# Binder mutations against an ACB domain-containing protein

Target, ACB domain-containing protein from *Oopsacas minuta*: MATAGDLAANFQKAADFIRSLPPEGSIQPSQELKLKYYSHYKQATIGKCDMPRPGMLDFTGKAKWDAWNALGDMSKDVAMREYIKIMVASMSENEKTPASEALLKELSEFLKV

Starting binder, the first parent: SLQAGFLEVLRVIARVVAAGKIRRAISMTEEIMRNLRRHIREEDDPNMRALLEFRHQVFYDIYKILKRNQ

Here is the predicted structure of the unmutated complex.
């Protein structure tokens, strides 16, 4: 079993990679995938959604809240692991650089443990 | 979903305008833009920020049209 430090470190590597993606380009996550990254990041760093649901005119906040709240009681550790899984699965289907390929291999091997 | 919420709010504004309630449509658009500006300020992901900025521009264009027809 990997240590808690290893999980958190690999989670941060995955999150940093997603945040580094160019604003334009062929590997842009879909809006739904962006929400999956958002919700699992919130669950991993804060835990269960503890905010009131935003109103209709805050449609961005409402969509973000709904995605986060849907994760329910998912633990921080599970959310970290799920984030990594989502990143690896999504990025494996895309064009790779040597750097992104190395990271995907590293994270895929981590997920086996 | 982000797209569904965006489209739903556009439809609501269109219905309010069709009902002749221009001042209400302006007020709603102003609130939407305030919410979007907050999300833009808090957003660390440049791809999400670009999407939010595009949506703000859409509502700003709508706002300008509504103000001219007030």
């Amino acid at each position: 079993m990997a240590t808690a430090g290893d999980l958190a470190a690999n989670f941060q590597k995955a999150a940093d990679f997603i945040r580094s993606l160019p604003p334009e380009g062929s590997i842009q996550p879909s809006q739904e995938l962006k929400l999956k990254y958002y919700s699992h990041y919130k669950q991993a760093t804060i835990g269960k959604c503890d905010m009131p649901r935003p109103g209709m005119l805050d449609f961005t906040g409402k969509a973000k809240w709904d995605a986060w709240n849907a994760l329910g009681d998912m633990s921080k550790d599970v959310a970290m692991r799920e984030y990594i899984k989502i990143m690896v699965a999504s990025m494996s289907e895309n064009e790779k650089t040597p750097a992104s390929e190395a990271l995907l291999k590293e994270l895929s091997e981590f997920l086996k443990v | 979903s982000l797209q569904a919420g965006f489209l739903e709010v556009l439809r609501v504004i269109a219905r309010v305008v069709a009902a002749g309630k221009i001042r209400r449509a302006i007020s709603m658009t102003e609130e939407i833009m305030r919410n979007l500006r907050r999300h833009i300020r808090e957003e660390d992901d440049p791809n999400m920020r670009a999407l939010l900025e595009f949506r703000h521009q859409v509502f700003y264009d709508i706002y300008k049209i509504l103000k001219r027809n007030q």

All structures and binding outcomes here are computed, and none should be read as an experimental result.

## N to Q at position 47

The first variant carries N to Q at position 47, in helix 3 of the binder. Predicted binding is improved, and the variant becomes the parent. N47 sits against the target's P23 and Q28 and hydrogen-bonds to Q28. Q47 still rests on Q28, but now hydrogen-bonds to the backbone of P23 and to K34. Glutamine keeps the amide and adds length, which probably helps it reach these partners.

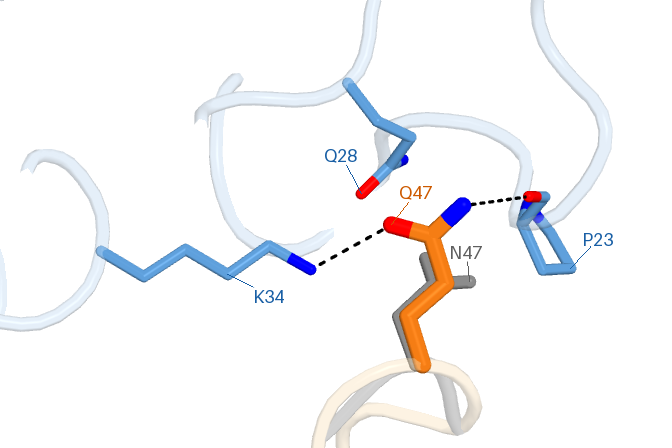
N to Q at position 47, with the old side chain gray, the new one orange and the target's P23, Q28 and K34 blue; the old binder is laid onto the new pose. Throughout, dashed lines are the polar contacts of just the one model drawn; only those that persist from model to model count as bonds in the text.

## M to Y at position 48

M to Y at position 48, also in helix 3, is predicted to be deleterious, so the parent stays. M48 lies against the target's Q31 and K34, whereas Y48 makes only slight contact with K34 and T60. Nearby, the binder's D45 and L52 lose their packing on K34 and T60, and Q47 loses its hydrogen bond to K34. The bulkier, rigid aromatic ring may fit less well here than the flexible methionine.

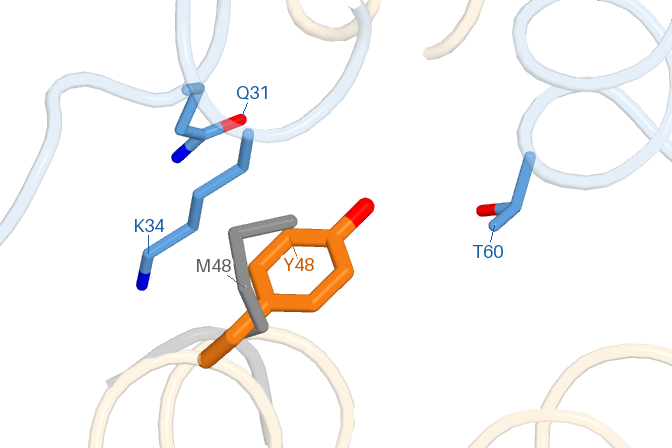
M to Y at position 48, with the target's Q31, K34 and T60.

## L to R at position 7

With L to R at position 7, in helix 1, predicted binding is unchanged, and the parent is kept. Neither L7 nor R7 has a steady contact with the target. Swapping a hydrophobic side chain for a charged one therefore alters little at the interface, which fits the neutral result.

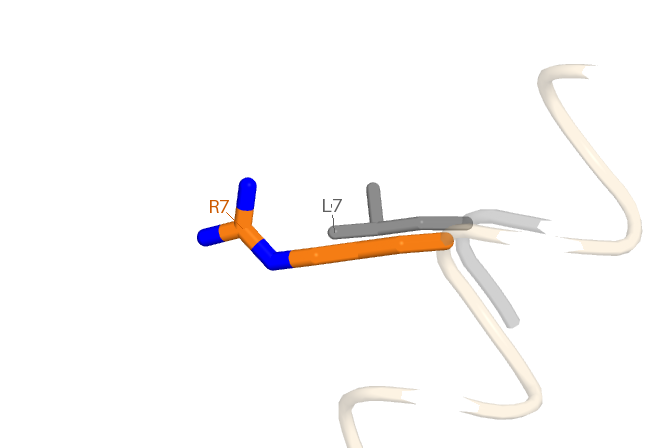
L to R at position 7, where no target residue is close enough to be drawn.

## I to A at position 32 and M to E at position 48

This variant combines I to A at position 32, in helix 2, with M to E at position 48, in helix 3. The pair is predicted to be neutral and is not carried forward. I32 packs against the target's L57, which the smaller A32 only grazes. E48 stays against K34 and adds a salt bridge to it, along with a hydrogen bond to Q31. The new polar contacts may offset the lost hydrophobic one, but the two mutations are not separated.

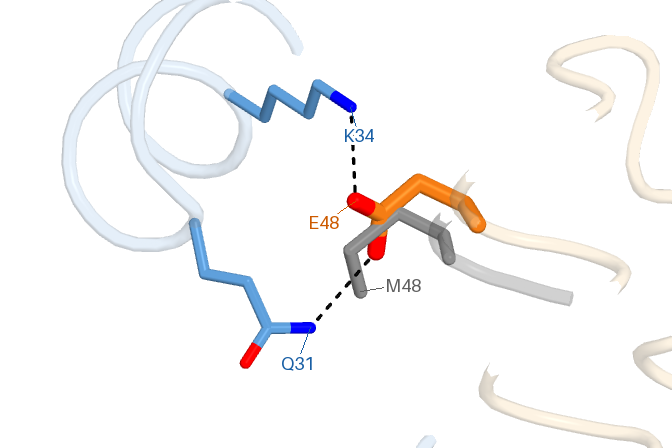
M to E at position 48, with the target's Q31 and K34.

## L to E at position 51

L to E at position 51, in helix 3, leaves predicted binding about where it was, and the parent stays. Both L51 and E51 rest against the target's Q31. Because Q31 is itself polar, it plausibly accepts either a hydrophobic or a charged neighbor.

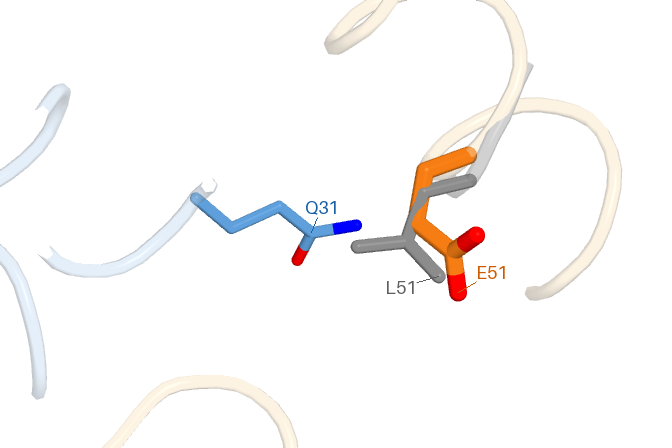
L to E at position 51, with the target's Q31.

## Q to E at position 47 and L to K at position 51

Here Q to E at position 47 is paired with L to K at position 51, both in helix 3. The variant comes out level with the parent in the prediction, and the parent is retained. E47 gives up the hydrogen bonds to K34 and the backbone of P23, but keeps its packing on Q28 and forms a salt bridge with K34. K51 stays against Q31, as L51 does. Opposite charges could explain the new link to K34; the separate effects remain unknown.

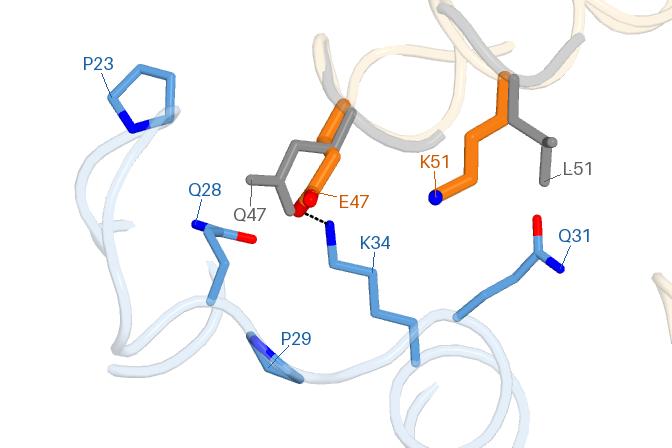
Q to E at position 47 and L to K at position 51, with the target's P23, Q28, P29, Q31 and K34.

## H to N at position 39

H to N at position 39, in helix 2, is predicted to be neutral, and the parent does not change. H39 hydrogen-bonds to the target's D58 and to the backbone of G61, and packs on T60. N39 keeps the D58 and T60 contacts but loses the one to G61. Asparagine is smaller yet still polar, which may be enough to preserve most of what histidine does.

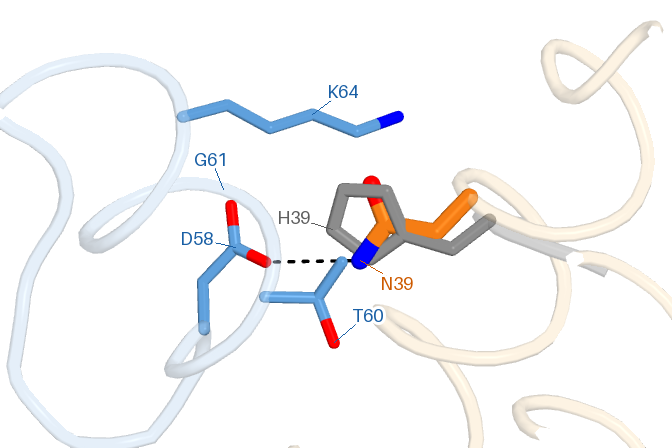
H to N at position 39, with the target's D58, T60, G61 and K64.

## F to Q at position 6 and Q to N at position 47

This variant joins F to Q at position 6, in helix 1, with Q to N at position 47. Predicted binding is greatly reduced, and the parent stays. Q6 still touches the target's F59, but without an aromatic ring. N47 sits against P23 and Q28, with hydrogen bonds to Q28 and the backbone of L21. Elsewhere, the binder's L36 and R55 no longer pack on F59, although E8 gains a salt bridge with K62. Placing a polar side chain against aromatic F59 is a likely part of the problem, but the mutation at 47 may also contribute.

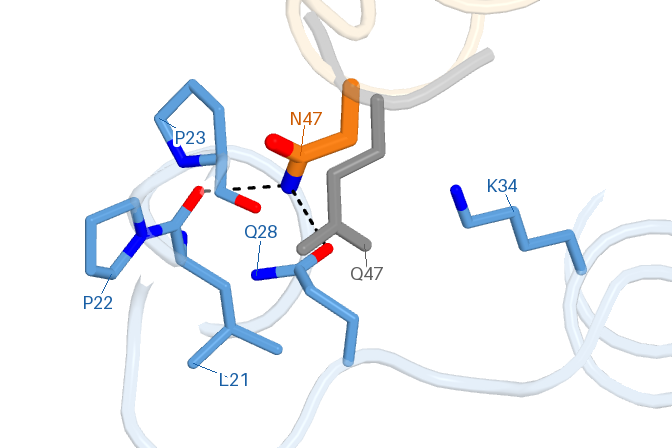
Q to N at position 47, with the target's L21, P22, P23, Q28 and K34; the old binder is laid onto the new pose.

## F to W at position 59

F to W at position 59, in helix 3 of the binder, is predicted to be strongly deleterious, so the parent is kept. The binder's F59 packs on the target's own F59; W59 has no steady contact with the target at all. Both side chains are aromatic, so the larger size of tryptophan is the more likely obstacle. Q47 also loses its hydrogen bond to K34.

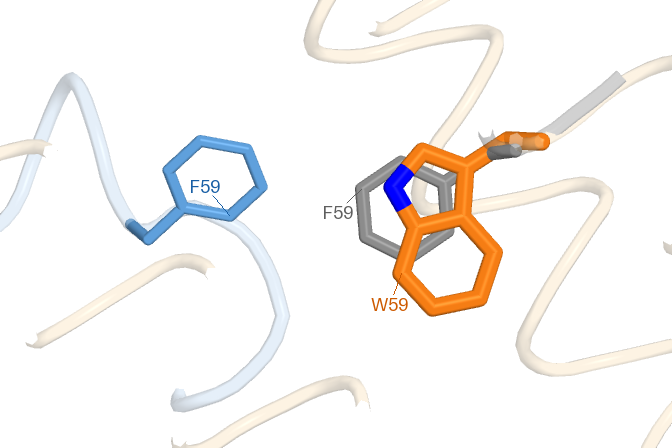
F to W at position 59 of the binder, with the target's F59.

## I to V at position 13 and Q to N at position 47

I to V at position 13, in helix 1, is tested together with Q to N at position 47. The variant falls far behind in the prediction, and the parent remains. Neither I13 nor V13 steadily contacts the target. N47 loses the hydrogen bonds of Q47 and makes only light contact with Q28. The shorter side chain may account for that loss, but the contacts do not explain so large a drop, and the role of V13 is unresolved.

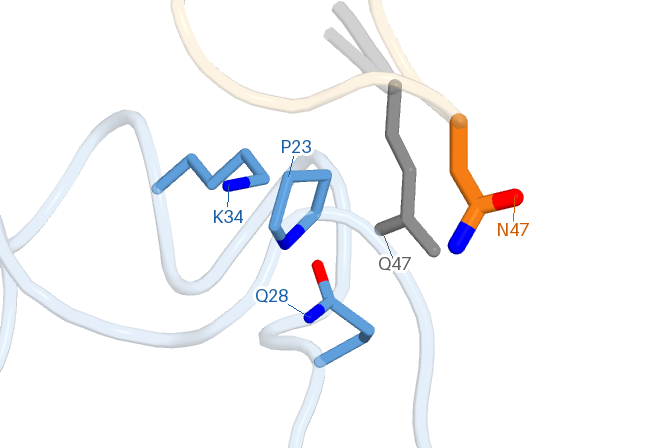
Q to N at position 47, with the target's P23, Q28 and K34.

## G to P at position 5 and F to Q at position 6

G to P at position 5 and F to Q at position 6 are neighbors in helix 1. Together they are expected to reduce affinity greatly, and the parent stays. P5 packs on the target's F59, which G5 only brushes, and Q6 also remains against it. The binder's L2 loses A63, and Q47 loses its hydrogen bond to K34. Replacing an aromatic side chain with a polar one beside F59 is again a plausible cause, though P5 may share the blame.

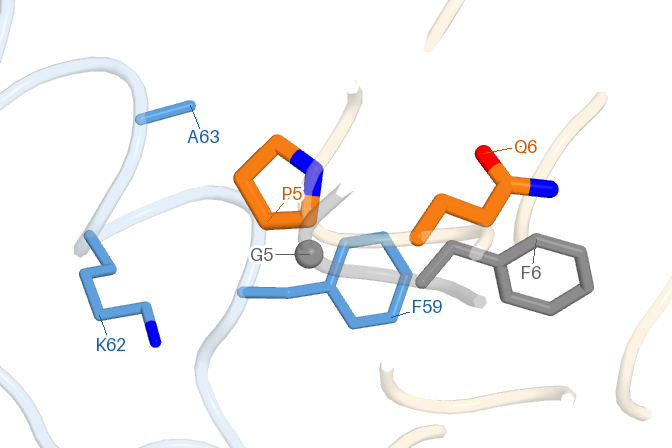
G to P at position 5 and F to Q at position 6, with the target's F59, K62 and A63.

## I to A at position 32 and Q to Y at position 47

I to A at position 32 returns, now with Q to Y at position 47. Predicted binding is unchanged, and the parent is not replaced. A32 again makes only slight contact with L57, while the binder's V9 begins to pack there. Y47 gives up Q28 and the hydrogen bonds to K34 and the backbone of P23, packing on K34 instead. Tyrosine's larger surface may compensate for the lost polar contacts, but the pair hides each mutation's own effect.

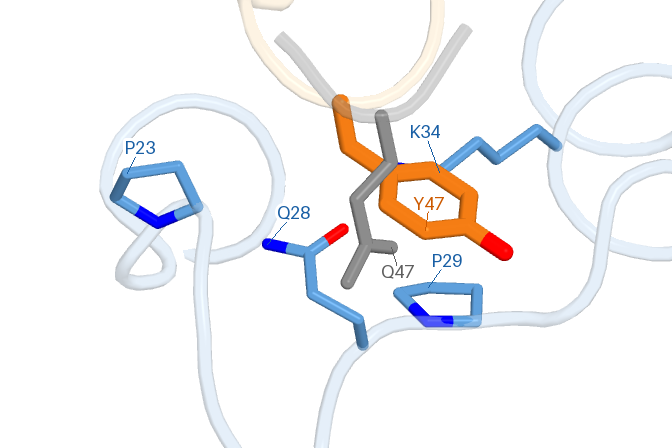
Q to Y at position 47, with the target's P23, Q28, P29 and K34.

## I to Y at position 32 and Q to W at position 47

This variant places two large aromatics, with I to Y at position 32 and Q to W at position 47. Predicted binding is much reduced, and the parent stays. The model does not settle on a reliable placement for the variant, so its contacts cannot be compared with those of I32 and Q47. Added bulk is a possible cause, but neither mutation can be singled out.

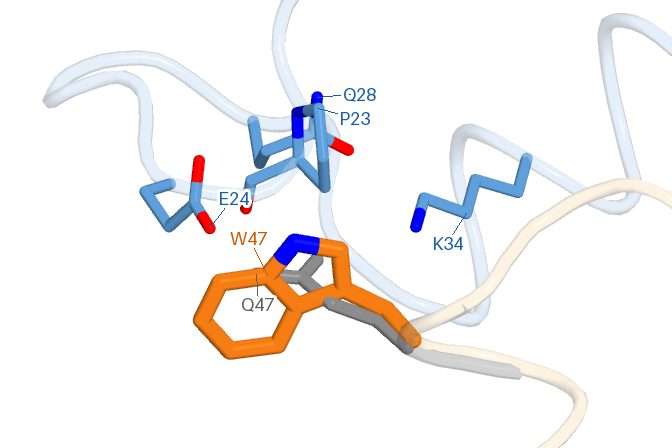
Q to W at position 47, with the target's P23, E24, Q28 and K34; the variant is laid onto the earlier design's pose.

## M to I at position 28

M to I at position 28, in helix 2, comes out behind in the prediction, leaving the parent in place. Both M28 and I28 pack on the target's L57. The binder's V9 and E8 gain contacts, including a salt bridge from E8 to K62, while L52 loses T60. These changes do not clearly explain the result; the different shape of the side chain may matter.

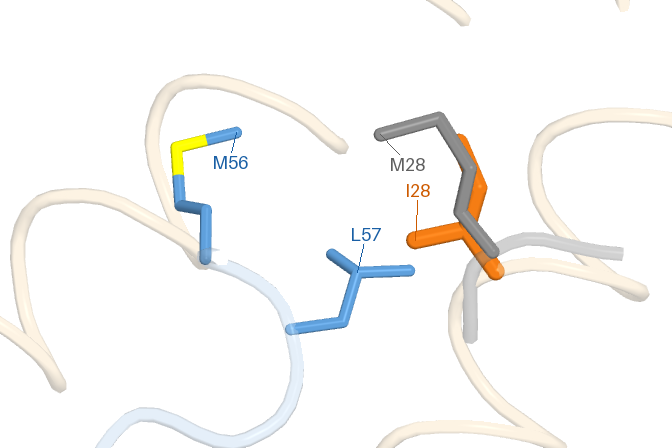
M to I at position 28, with the target's M56 and L57.

## M to E at position 28 and L to F at position 36

M to E at position 28 and L to F at position 36 both fall in helix 2. The variant is predicted to bind less well, and the parent is kept. E28 still touches L57, but F36 trades the packing of L36 on the target's F59 for a faint contact with T60. V9 and V12 also lose M56. A charge beside hydrophobic L57 is probably unfavorable, though the pair leaves the cause open.

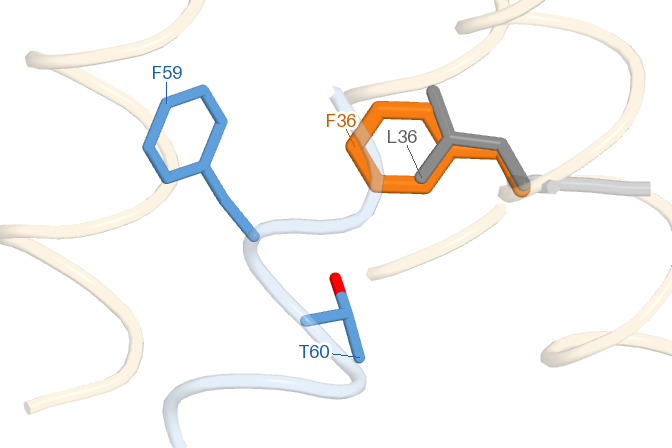
L to F at position 36, with the target's F59 and T60.

## D to S at position 45 and R to K at position 55

D to S at position 45, in the loop before helix 3, accompanies R to K at position 55, within that helix. Predicted binding is improved, and the variant becomes the parent. D45 has a salt bridge with the target's K34; S45 loses it and only lightly meets R19. K55 keeps the positive charge of R55 and its packing on F59. Elsewhere, L2 gains packing on F59, Q3 gains a hydrogen bond to Q31, and Q47 shifts from P23, Q28 and K34 toward L21. The contacts do not show which mutation helps, or why.

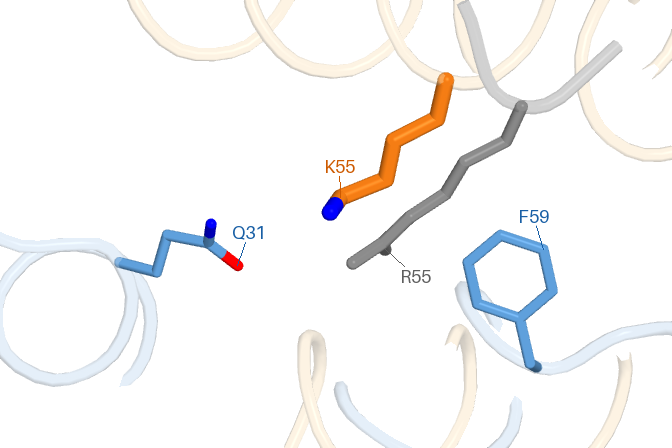
R to K at position 55, with the target's Q31 and F59.

## L to S at position 2

L to S at position 2, in helix 1, is predicted to be deleterious, and the parent stays. L2 packs on the target's F59, T60 and A63, whereas S2 has only weak contact with them and with Q31. Q3 also loses its hydrogen bond to Q31. Serine is smaller and more polar, so it likely covers this partly hydrophobic patch less well.

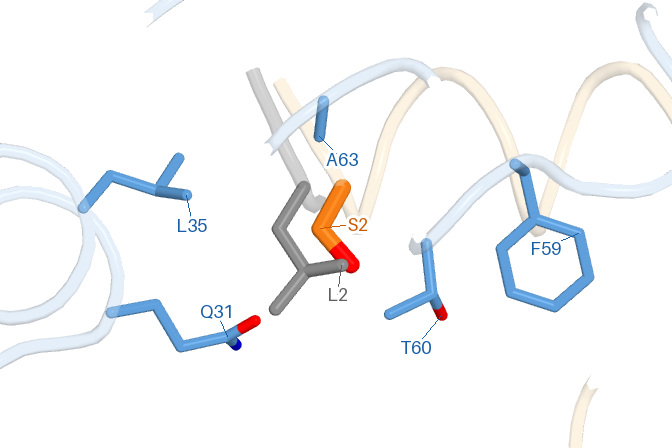
L to S at position 2, with the target's Q31, L35, F59, T60 and A63.

## P to R at position 46

P to R at position 46, at the start of helix 3, is expected to enhance affinity, and the variant becomes the parent. P46 packs on the target's P23. R46 keeps that contact, adds packing on S20 and P22, and hydrogen-bonds through its side chain to the backbone of S20; its own backbone also bonds with that of R19. The longer, polar side chain probably allows the added reach.

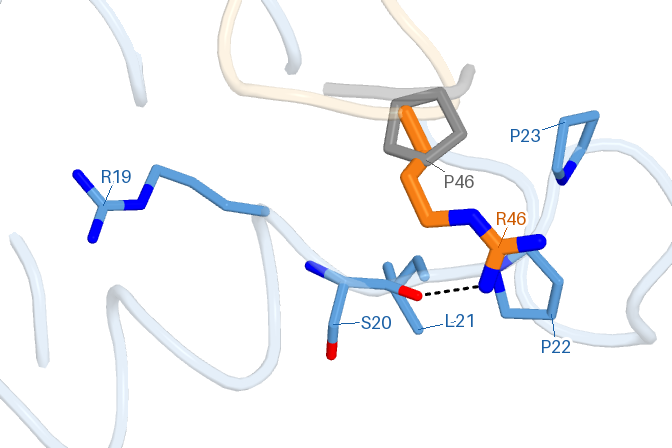
P to R at position 46, with the target's R19, S20, L21, P22 and P23.

## The final design

The overall best design is this last variant, which carries Q47, S45, K55 and R46. Its predicted binding is far better than that of the starting binder.

Final binder: SLQAGFLEVLRVIARVVAAGKIRRAISMTEEIMRNLRRHIREEDSRQMRALLEFKHQVFYDIYKILKRNQ

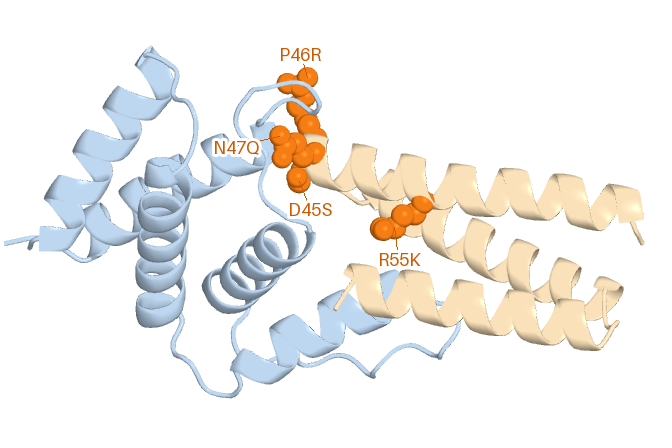
The whole final complex, with the target pale blue, the binder pale orange and the side chains that differ from the start shown as orange spheres.

## What this target wants from a binder

The predictions favor a hydrophobic core around the target's F59, bordered by polar contacts. On the binder, L2 and F59 are the clearest anchors: serine at 2 and tryptophan at 59 are each unfavorable alone. F6 likely belongs with them, since glutamine there appears only in much weaker variants, though always with a second mutation. Near L57, methionine at 28 is preferred to isoleucine, and glutamate fares poorly in a pair.

Along helix 3, the predictions favor a side chain at 46 that reaches the target's backbone, as arginine does, and glutamine over asparagine at 47. Glutamate and tyrosine at 47 are tolerated in pairs; tryptophan appears only in a much weaker one. Methionine at 48 is preferred to tyrosine, while glutamate is neutral in a pair. Serine at 45 with lysine at 55 is favorable, but only as a combination.

Other positions are more permissive. Position 39 accepts asparagine, 51 accepts glutamate and, in a pair, lysine, and 7 accepts arginine. Alanine at 32 is neutral in both its pairs. The main things to avoid are polar replacements in the core around F59 and extra aromatic bulk where the fit is already close.